# Redesigning a nanobody interface, one substitution at a time

## The target and its site

The target is a protein annotated as Integron, from the bacterium *Stenotrophomonas ginsengisoli*; the chain used here may be only one domain of it. The binder is a nanobody, a single antibody domain that reaches its target mainly through three loops, CDR1 to CDR3. Every structure here is a computed model, and every change in binding is a model's forecast rather than a laboratory observation.

Target sequence: MTCALTLLAACSSPAAAAPEAQPVWVGEQPDLDACGGLGQISGNGPQAVHAGPGNQHAVIARLQPGTPAWLCDSAGDGQWIGIVHADDPDQDCGVSVAVPTHQPYRGPCRSGWVRATAVQLLAG

Starting binder sequence: QVQLVESGGGLVQAGGSLRLSCTASGRTDSIQAMAWFRQAPGKEREFLATVYWETGNTYYMDSVKGRFTISRDKGKNTVYLQMDSLKPEDTAVYYCTALEVTGIFRSYWGQGTQVTVSS

Here is the predicted structure of the unmutated complex.
């Protein structure tokens, strides 16, 4: 009579999990545009967009130099920029207007994180 | 809060030159870049050039590269746009902009200055 300890066969160590995605936040200033900056992807080739602000986050897209992006969020002491971007240049992403609250981006466009060095600032 | 005031617009003949200035005032210590845009009647705003405030590094749209030069004087909180070889197609209201970065992005815009290039 013996088996009370065998229920511990599920002694799983947590696997090293991929870091959780971190959404790009918009609308910090309720009377201003949801994303307050404009930029353009720069560099000598496609630039990685990450699911969160850091190299440990999965790459979720690659953007060609020259691709426009709205600049919405910042992390890592300014080393990472949260952007909104669209495949269709005529797509309204809903970030050139105010939104009611500081909130994760939920509009029709894509969002993610790029290194600050991957973005040429165009101002606004 | 940042205020931007443009000056230097006017009427100029094609082939001529004009220098625009834009002076920033207020809380300017977090401005990372300043830029020029223009808007011709019935058209959307067009980005022209950016200067990074700390380094002085510049970036130009191909449409103005070689004819326009953006520069800044940090001591005067002023950005300039030198416009050479002007064409009637350069007729527009020219806007100065500034990008503040403090953890979020905030853009400021001047009221604009008219440039008219006669043929």
């Amino acid at each position: 009579m013996t088996c009370a300890l065998t229920l511990l066969a599920a002694c799983s160590s947590p696997a090293a999990a991929a870091p959780e995605a971190q959404p790009v936040w918009v609308g910090e200033q309720p009377d201003l545009d949801a994303c307050g900056g404009l930029g353009q992807i720069s560099g000598n080739g496609p630039q990685a967009v990450h699911a969160g602000p850091g190299n440990q986050h999965a790459v979720i897209a690659r953007l060609q130099p020259g691709t426009p992006a709205w600049l919405c969020d910042s992390a890592g002491d300014g080393q990472w920029i949260g952007i909104v971007h669209a495949d269709d240049p005529d797509q309204d992403c809903g970030v050139s207007v105010a939104v009611p609250t500081h909130q994760p981006y939920r509009g029709p466009c894509r969002s993610g994180w790029v290194r600050a060095t991957a973005v040429q600032l165009l101002a606004g | 809060q940042v205020q931007l005031v443009e000056s230097g617009g006017g009427l100029v003949q094609a082939g001529g030159s004009l220098r625009l200035s834009c002076t920033a005032s207020g809380r300017t210590d977090s401005i990372q870049a300043m830029a020029w845009f223009r808007q011709a009647p019935g058209k959307e705003r067009e980005f022209l050039a950016t200067v990074y405030w700390e380094t002085g590094n510049t970036y130009y749209m191909d449409s103005v590269k070689g004819r326009f030069t953006i520069s800044r004087d940090k001591g005067k909180n002023t950005v300039y746009l030198q416009m050479d070889s002007l064409k009637p197609e350069d007729t527009a209201v020219y806007y100065c902009t500034a990008l503040e970065v403090t953890g979020i992005f905030r853009s400021y815009w001047g009221q604009g200055t008219q440039v008219t290039v006669s043929s």

Both chains are numbered sequentially from the first residue shown, so the binder's numbers are not those of a standard antibody scheme.

The target's site combines strands and loops. One edge is the run Gln120 to Gly124, largely greasy or small. Next to it lie Gly36 and Gln40, then Leu71, Cys72, Asp73 and Ile81. A more polar loop contributes Glu28 and Gln29, with Leu32 close by.

In the starting model, the binder's CDR1 residue Ala33 and CDR2 residues Thr50, Tyr52 and Tyr59 cover the Gln120 to Leu122 stretch, with Tyr59 also reaching Gln40. CDR3 does the rest: Leu99 sits on Leu121 and Ala123, Ile104 on Glu28 and Gln29, Phe105 on the Leu71 to Asp73 region, and Arg106 near Leu32, while Ser107 hydrogen-bonds to Gly36. Framework residues Phe37, Phe47 and Trp109 add contacts with Leu122 and Gly124.

Each mutant below is compared with the template, meaning the best design so far.

## p.Ile104Tyr

This CDR3 substitution replaces a greasy, branched side chain with an aromatic one carrying a hydroxyl. In the template, Ile104 lies against target residues Glu28 and Gln29.

The modelled interaction gets stronger, and the mutant becomes the new template. Tyr104 keeps both neighbours and adds a hydrogen bond to Gln29. A side chain that is both aromatic and polar probably suits this polar loop better than a purely greasy one.

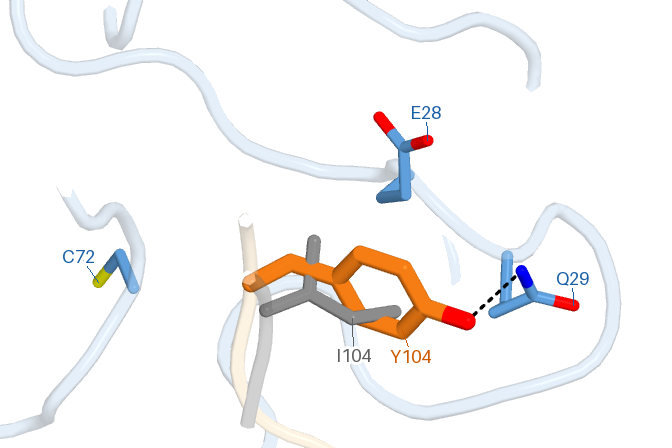
Close-up of p.Ile104Tyr, with the old side chain in gray, the new one in orange and target residues Glu28, Gln29 and Cys72 in blue. Only one of the repeated predictions is pictured each time, with dashes for its possible hydrogen bonds; the description keeps to bonds found in a majority of the models.

## p.Arg106Tyr

Arg106, also in CDR3, rests on the target's Leu32. The substitution trades a long, positively charged side chain for an aromatic ring.

The mutant is expected to be a far weaker binder, so the template stays. The model finds no binding arrangement it trusts, which leaves no new contacts to interpret. One possible reason is that the ring cannot replace arginine's long, flexible reach.

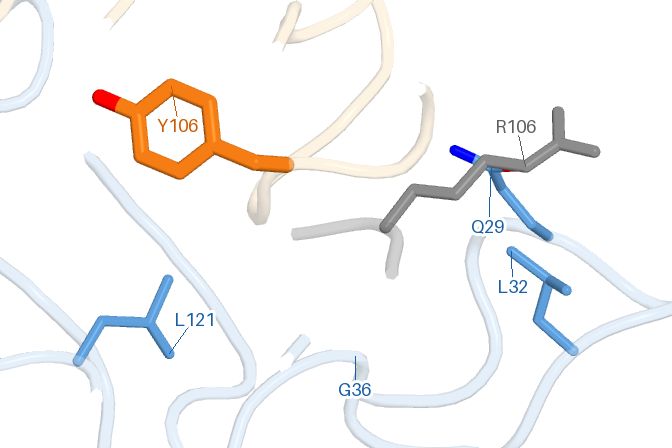
Close-up of p.Arg106Tyr with target residues Gln29, Leu32, Gly36 and Leu121.

## p.Leu99Val

Leu99 opens the CDR3 contact surface, sitting against Leu121 and Ala123 of the target. Valine is still greasy, but shorter.

In the prediction this mutant falls far behind, and the template is kept. No reliable placement on the target emerges. Valine preserves the polarity, so the likelier problem is lost size or altered shape.

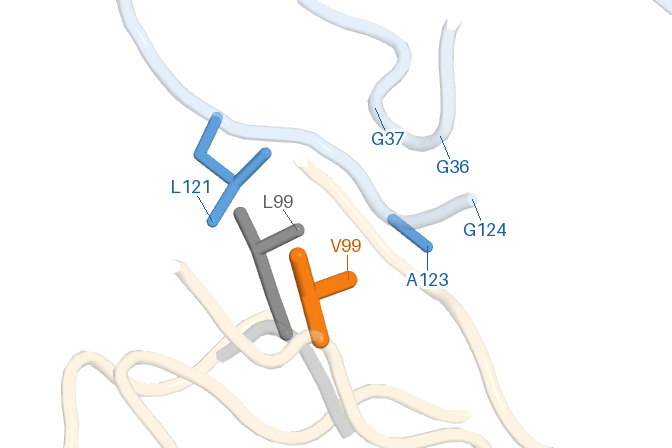
Close-up of p.Leu99Val with target residues Gly36, Gly37, Leu121, Ala123 and Gly124.

## p.Tyr59His with p.Ser107Arg

Here two substitutions arrive together. In CDR2, Tyr59 hydrogen-bonds to the target's Gln40 and lies against Gln40, Gln120 and Leu122. In CDR3, Ser107 bonds to Gly36 through both its backbone and its side chain.

The modelled interaction becomes far weaker, and the template does not change. The binder adopts a different pose: His59 now contacts Ser42 and Gln120, while the Arg107 side chain hydrogen-bonds to the backbone of Gly66. The original bonds to Gln40 and Gly36 are gone. Replacing small Ser107 with a large, charged residue may contribute, but the pair cannot be separated.

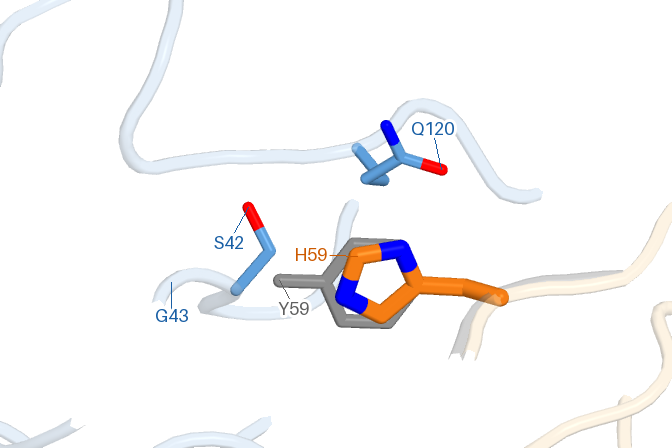
Close-up of p.Tyr59His, with the old binder laid onto the new pose and target residues Ser42, Gly43 and Gln120 drawn.

## p.Tyr52Asn with p.Tyr104Arg

Again two positions change. Tyr52, in CDR2, contacts Gln120 and Leu121 and hydrogen-bonds to Gln120 and to the backbone of Leu121. Tyr104 has its contacts with Glu28 and Gln29, including the bond to Gln29.

The double mutant comes out behind in the prediction, and the template survives. Asn52 makes no steady contact with the target. Arg104 looks busy: it forms a salt bridge with Glu28, hydrogen-bonds to the backbones of Gly27 and Cys72, and touches and hydrogen-bonds to the target's His102. Thr50 also gains contact with Leu122. These gains apparently do not repay the loss of two tyrosines, though the share of each substitution is unknown.

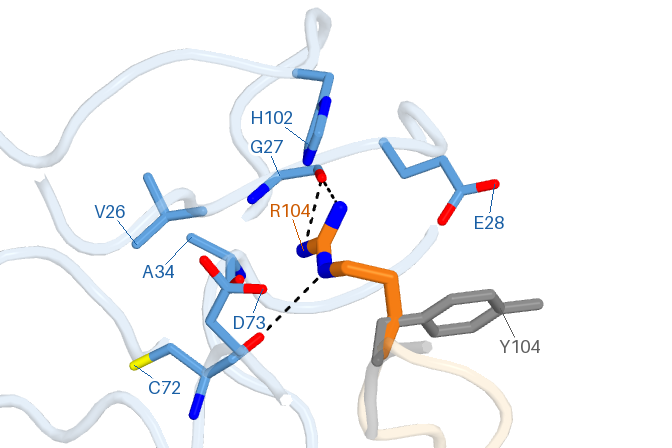
Close-up of p.Tyr104Arg with target residues Val26, Gly27, Glu28, Ala34, Cys72, Asp73 and His102.

## p.Phe105Trp

Phe105 sits in the middle of CDR3, against the target's Gly36, Leu71, Cys72 and Ile81. Tryptophan keeps the aromatic character but is larger and carries a polar NH group.

This mutant is expected to be a stronger binder and replaces the template. Trp105 stays on Leu71, Cys72 and Ile81, extends to Asp73 and Leu121, and its side chain hydrogen-bonds to the backbone of Asp73. Its own backbone bonds to the backbones of Gly36 and Cys72. Greater aromatic surface plus one polar group is a plausible explanation.

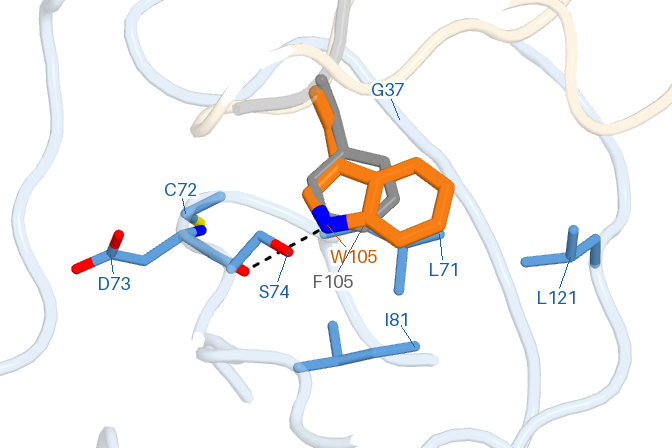
Close-up of p.Phe105Trp with target residues Gly37, Leu71, Cys72, Asp73, Ser74, Ile81 and Leu121.

## p.Tyr104Pro

Position 104 changes again, this time alone. Tyr104 lies on Glu28 and Gln29 and hydrogen-bonds to Gln29; proline has neither ring aromaticity nor a hydroxyl, and it stiffens the chain.

The prediction puts the mutant far behind, so the Trp105 design remains the template. The model cannot settle on a credible complex. Losing the tyrosine side chain and restricting the loop could both play a part.

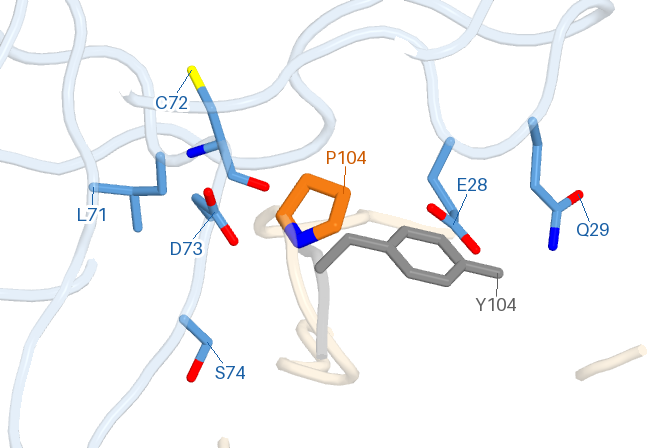
Close-up of p.Tyr104Pro, with the mutant laid onto the template's pose and target residues Glu28, Gln29, Leu71, Cys72, Asp73 and Ser74 drawn.

## p.Tyr52Asn with p.Val101Leu

The Tyr52 substitution returns with a different partner. Tyr52 now touches Gln120 and Leu121 and hydrogen-bonds to the backbone of Leu121. Val101, in CDR3, only grazes Ser74.

The modelled interaction gets stronger, and both substitutions enter the template. Asn52 again has no steady contact, whereas Leu101 settles firmly against Ser74. Elsewhere, Tyr59 gains contact with Gln40, Trp105 with Gly36, and the Thr97 side chain hydrogen-bonds to the backbone of Ala123. In exchange, Thr50 loses its bond to Leu121, Tyr104 its bond to Gln29, and Trp105 its backbone bond to Gly36. Leucine's extra greasy surface may help, but the contacts do not show which substitution matters.

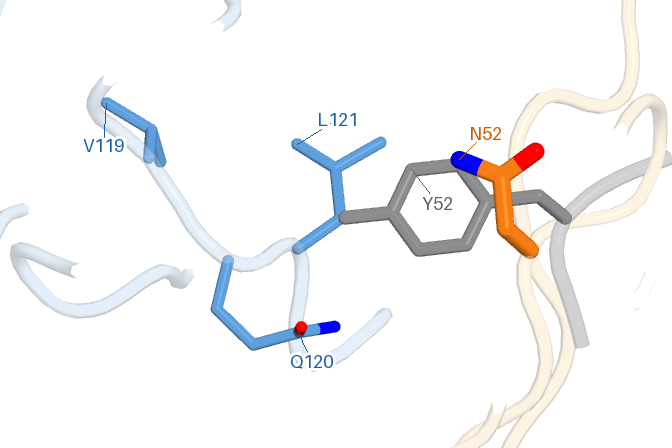
Close-up of p.Tyr52Asn with target residues Val119, Gln120 and Leu121.

## p.Ser107Asp

Ser107 still bonds to Gly36 through backbone and side chain alike. Aspartate is somewhat larger and brings a negative charge.

The mutant is expected to be a much weaker binder, and the template holds. No dependable pose is found. A small, neutral hydroxyl seems to suit this glycine-lined spot better than a charged group.

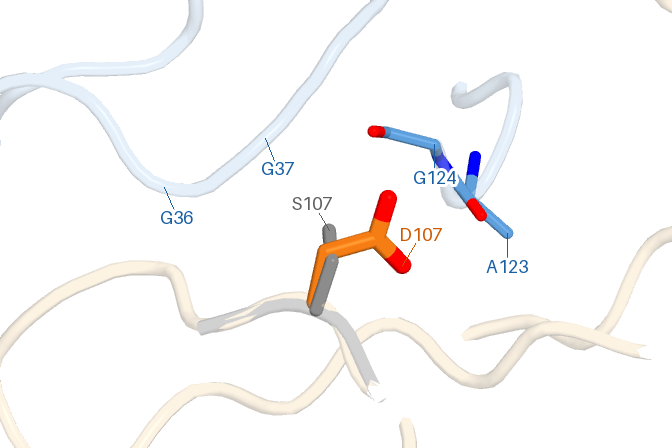
Close-up of p.Ser107Asp, with the mutant laid onto the template's pose and target residues Gly36, Gly37, Ala123 and Gly124 drawn.

## p.Leu99Ile with p.Tyr104Leu

Leu99 contacts Leu121 and Ala123; Tyr104 contacts Glu28 and Gln29. Isoleucine moves the branch point of the side chain at 99, and leucine removes the aromatic ring at 104.

Together they weaken the modelled interaction severely, so neither is carried forward. The model offers no trustworthy interface. Changed shape at 99 and lost aromaticity at 104 are both candidates, and this mutant cannot tell them apart.

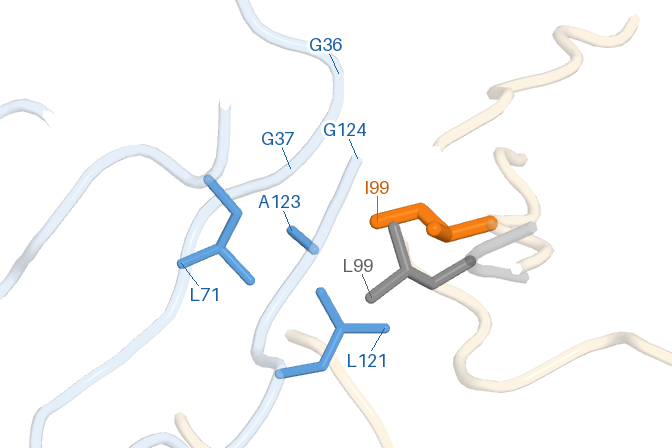
Close-up of p.Leu99Ile with target residues Gly36, Gly37, Leu71, Leu121, Ala123 and Gly124.

## p.Gln32Lys with p.Tyr104Arg

Gln32, in CDR1, makes only marginal contact with Leu121. Tyr104 is in place on Glu28 and Gln29, and arginine is tried there once more.

The pair comes out behind in the prediction, leaving the template as it was. Lys32 remains marginal. Arg104 forms a salt bridge with Glu28 but gives up Gln29. The new charge pairing may not compensate for the missing aromatic ring, although Lys32 could also contribute.

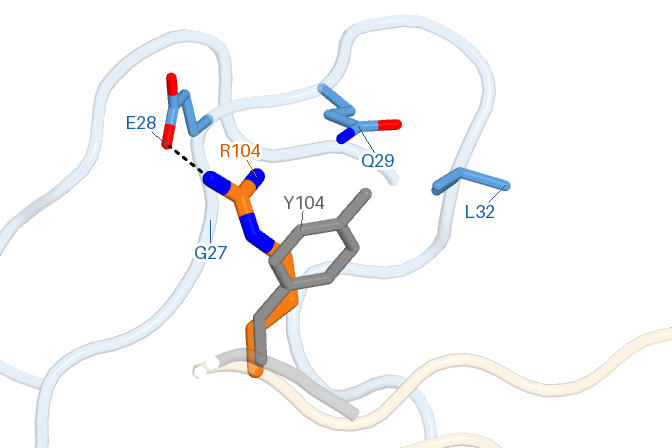
Close-up of p.Tyr104Arg with target residues Gly27, Glu28, Gln29 and Leu32.

## p.Leu101Tyr

Leu101 lies against the target's Ser74. Tyrosine is bulkier and can hydrogen-bond.

The mutant is expected to be a weaker binder, and Leu101 stays in the template. Tyr101 does gain a hydrogen bond to Ser74 while keeping its contact. Nearby, however, Trp105 loses its contacts with Cys72 and Asp73, including the bond to Asp73's backbone. The larger residue probably disturbs its more important neighbour.

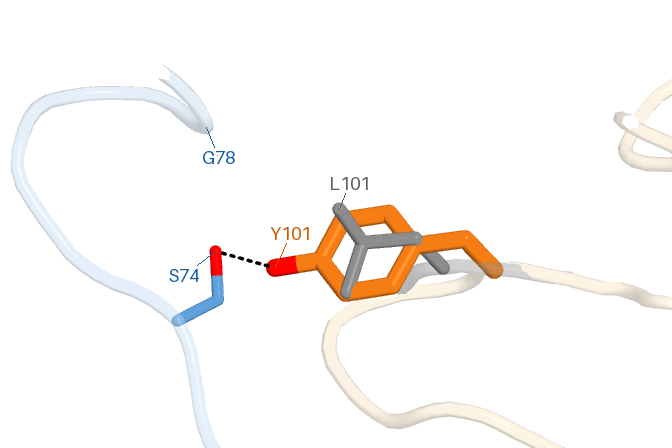
Close-up of p.Leu101Tyr with target residues Ser74 and Gly78.

## p.Thr50Asp

Thr50, in CDR2, rests on the target's Leu122. Aspartate is similar in size but negatively charged.

The modelled interaction weakens greatly, and the template is retained. No convincing pose remains. A charge beside a greasy leucine is a likely liability.

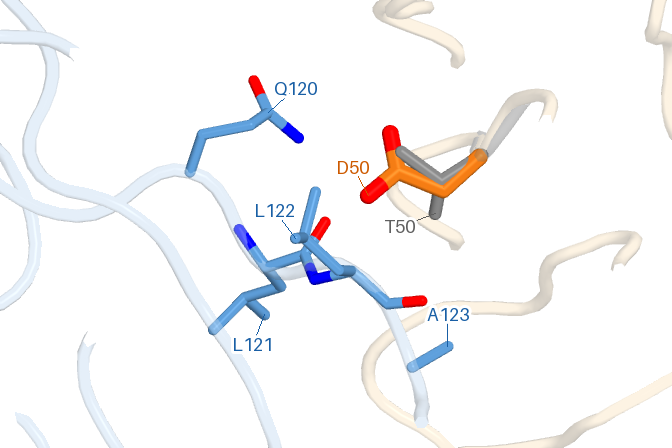
Close-up of p.Thr50Asp, with the mutant laid onto the template's pose and target residues Gln120, Leu121, Leu122 and Ala123 drawn.

## p.Gln32Tyr

Gln32 is tested alone, with its slight contact to Leu121. Tyrosine brings a much bulkier aromatic side chain.

This mutant lands far behind in the prediction, and Gln32 is kept. The model has no confidence in any docked arrangement. So small a starting contact does not explain so large a drop; added bulk is only a possible cause.

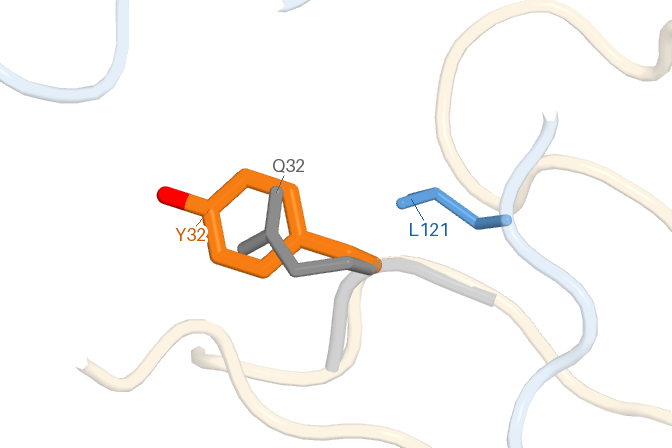
Close-up of p.Gln32Tyr, with the mutant laid onto the template's pose and target residue Leu121 drawn.

## p.Ala98Phe

Ala98, early in CDR3, scarcely meets the target's Ala123. Phenylalanine adds a large aromatic ring.

The predicted binding is essentially unchanged, and the template stays. Phe98 finds no steady partner, and neighbouring Thr97 loses its hydrogen bond to the backbone of Ala123. The ring probably points away from useful target surface.

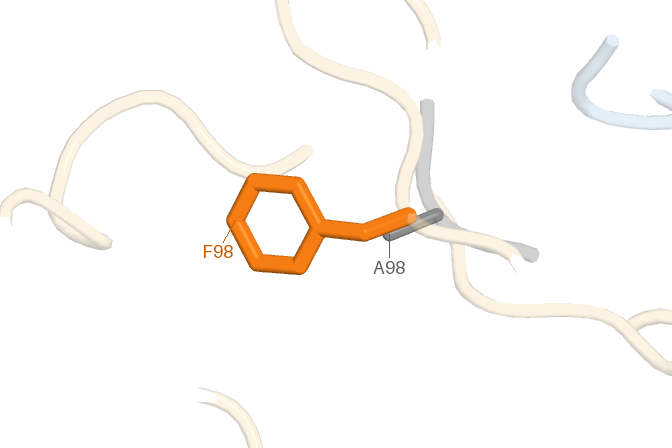
Close-up of p.Ala98Phe, where no target residue is close enough to be drawn.

## p.Leu99Asn

Leu99 faces one more substitution, from its place on Leu121 and Ala123. Asparagine is polar where leucine is greasy.

The mutant is expected to bind far more weakly, so Leu99 remains. A credible interface is again missing. Polarity fits poorly, it seems, against this greasy patch.

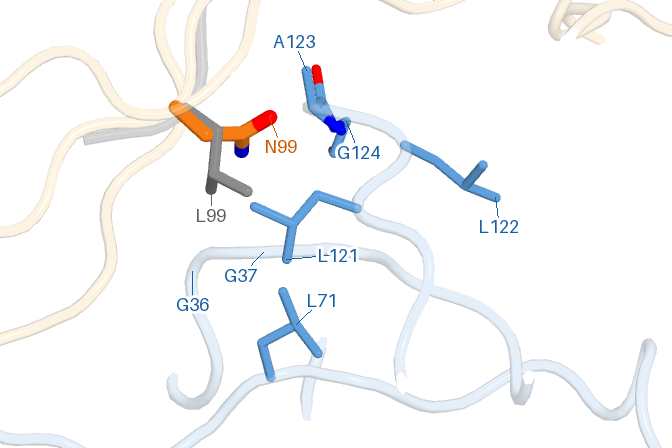
Close-up of p.Leu99Asn, with the mutant laid onto the template's pose and target residues Gly36, Gly37, Leu71, Leu121, Leu122, Ala123 and Gly124 drawn.

## p.Trp105Met

Trp105 covers Gly36, Leu71, Cys72, Asp73, Ile81 and Leu121, and its side chain bonds to the backbone of Asp73. Methionine is greasy and flexible, but not aromatic.

The modelled interaction collapses to far weaker, and Trp105 is kept. The model yields no reliable complex. Methionine lacks both the broad ring system and the polar NH group, which likely accounts for much of the loss.

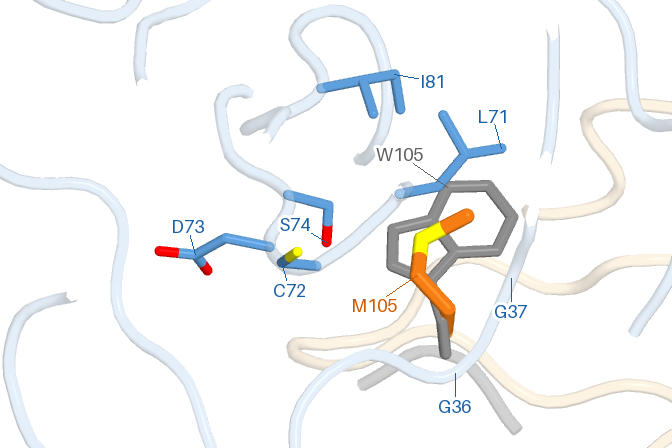
Close-up of p.Trp105Met with target residues Gly36, Gly37, Leu71, Cys72, Asp73, Ser74 and Ile81.

## The final design

The best design is the template carrying p.Tyr52Asn, p.Val101Leu, p.Ile104Tyr and p.Phe105Trp. It is predicted to bind far more strongly than the starting nanobody, with a confidently modelled interface.

Final binder sequence: QVQLVESGGGLVQAGGSLRLSCTASGRTDSIQAMAWFRQAPGKEREFLATVNWETGNTYYMDSVKGRFTISRDKGKNTVYLQMDSLKPEDTAVYYCTALELTGYWRSYWGQGTQVTVSS

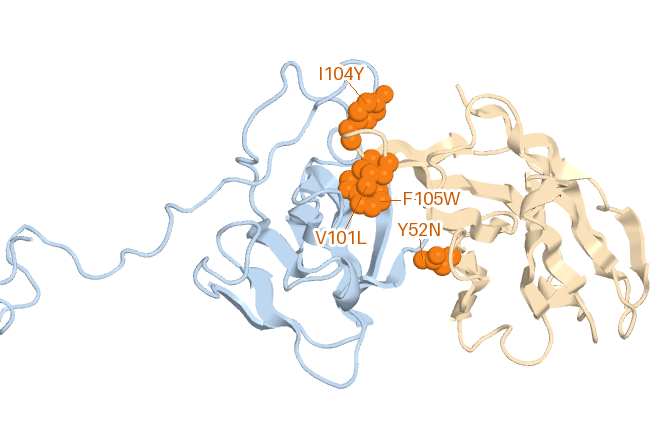
The whole final complex, with the target in pale blue, the binder in pale orange and the side chains that differ from the start as orange spheres.

## What this target wants from a binder

The predictions favor a CDR3-centred interface. Position 105 calls for a large aromatic side chain: tryptophan outranks phenylalanine, and methionine fails. Position 99 favors leucine against Leu121 and Ala123; valine and asparagine each fail alone, while isoleucine was tested only in a pair.

At 104, facing Glu28 and Gln29, tyrosine is the best choice tried. Proline fails alone, and arginine trails in both its pairings despite a salt bridge to Glu28. At 101, leucine is favored over tyrosine, but its advantage over valine was never separated from p.Tyr52Asn. The value of Asn52 therefore stays open too.

Keep Arg106, and keep a small, neutral serine at 107, beside Gly36. Avoid negative charge at 50, near Leu122, and a bulky ring at 32. Tyr59 is worth preserving for its contacts with Gln40, Gln120 and Leu122, though its only replacement came with another change. Position 98 offers little: a large ring there neither helps nor harms the prediction. The broader lesson is that an added hydrogen bond or salt bridge is no guarantee of a better prediction, particularly when it costs aromatic contact.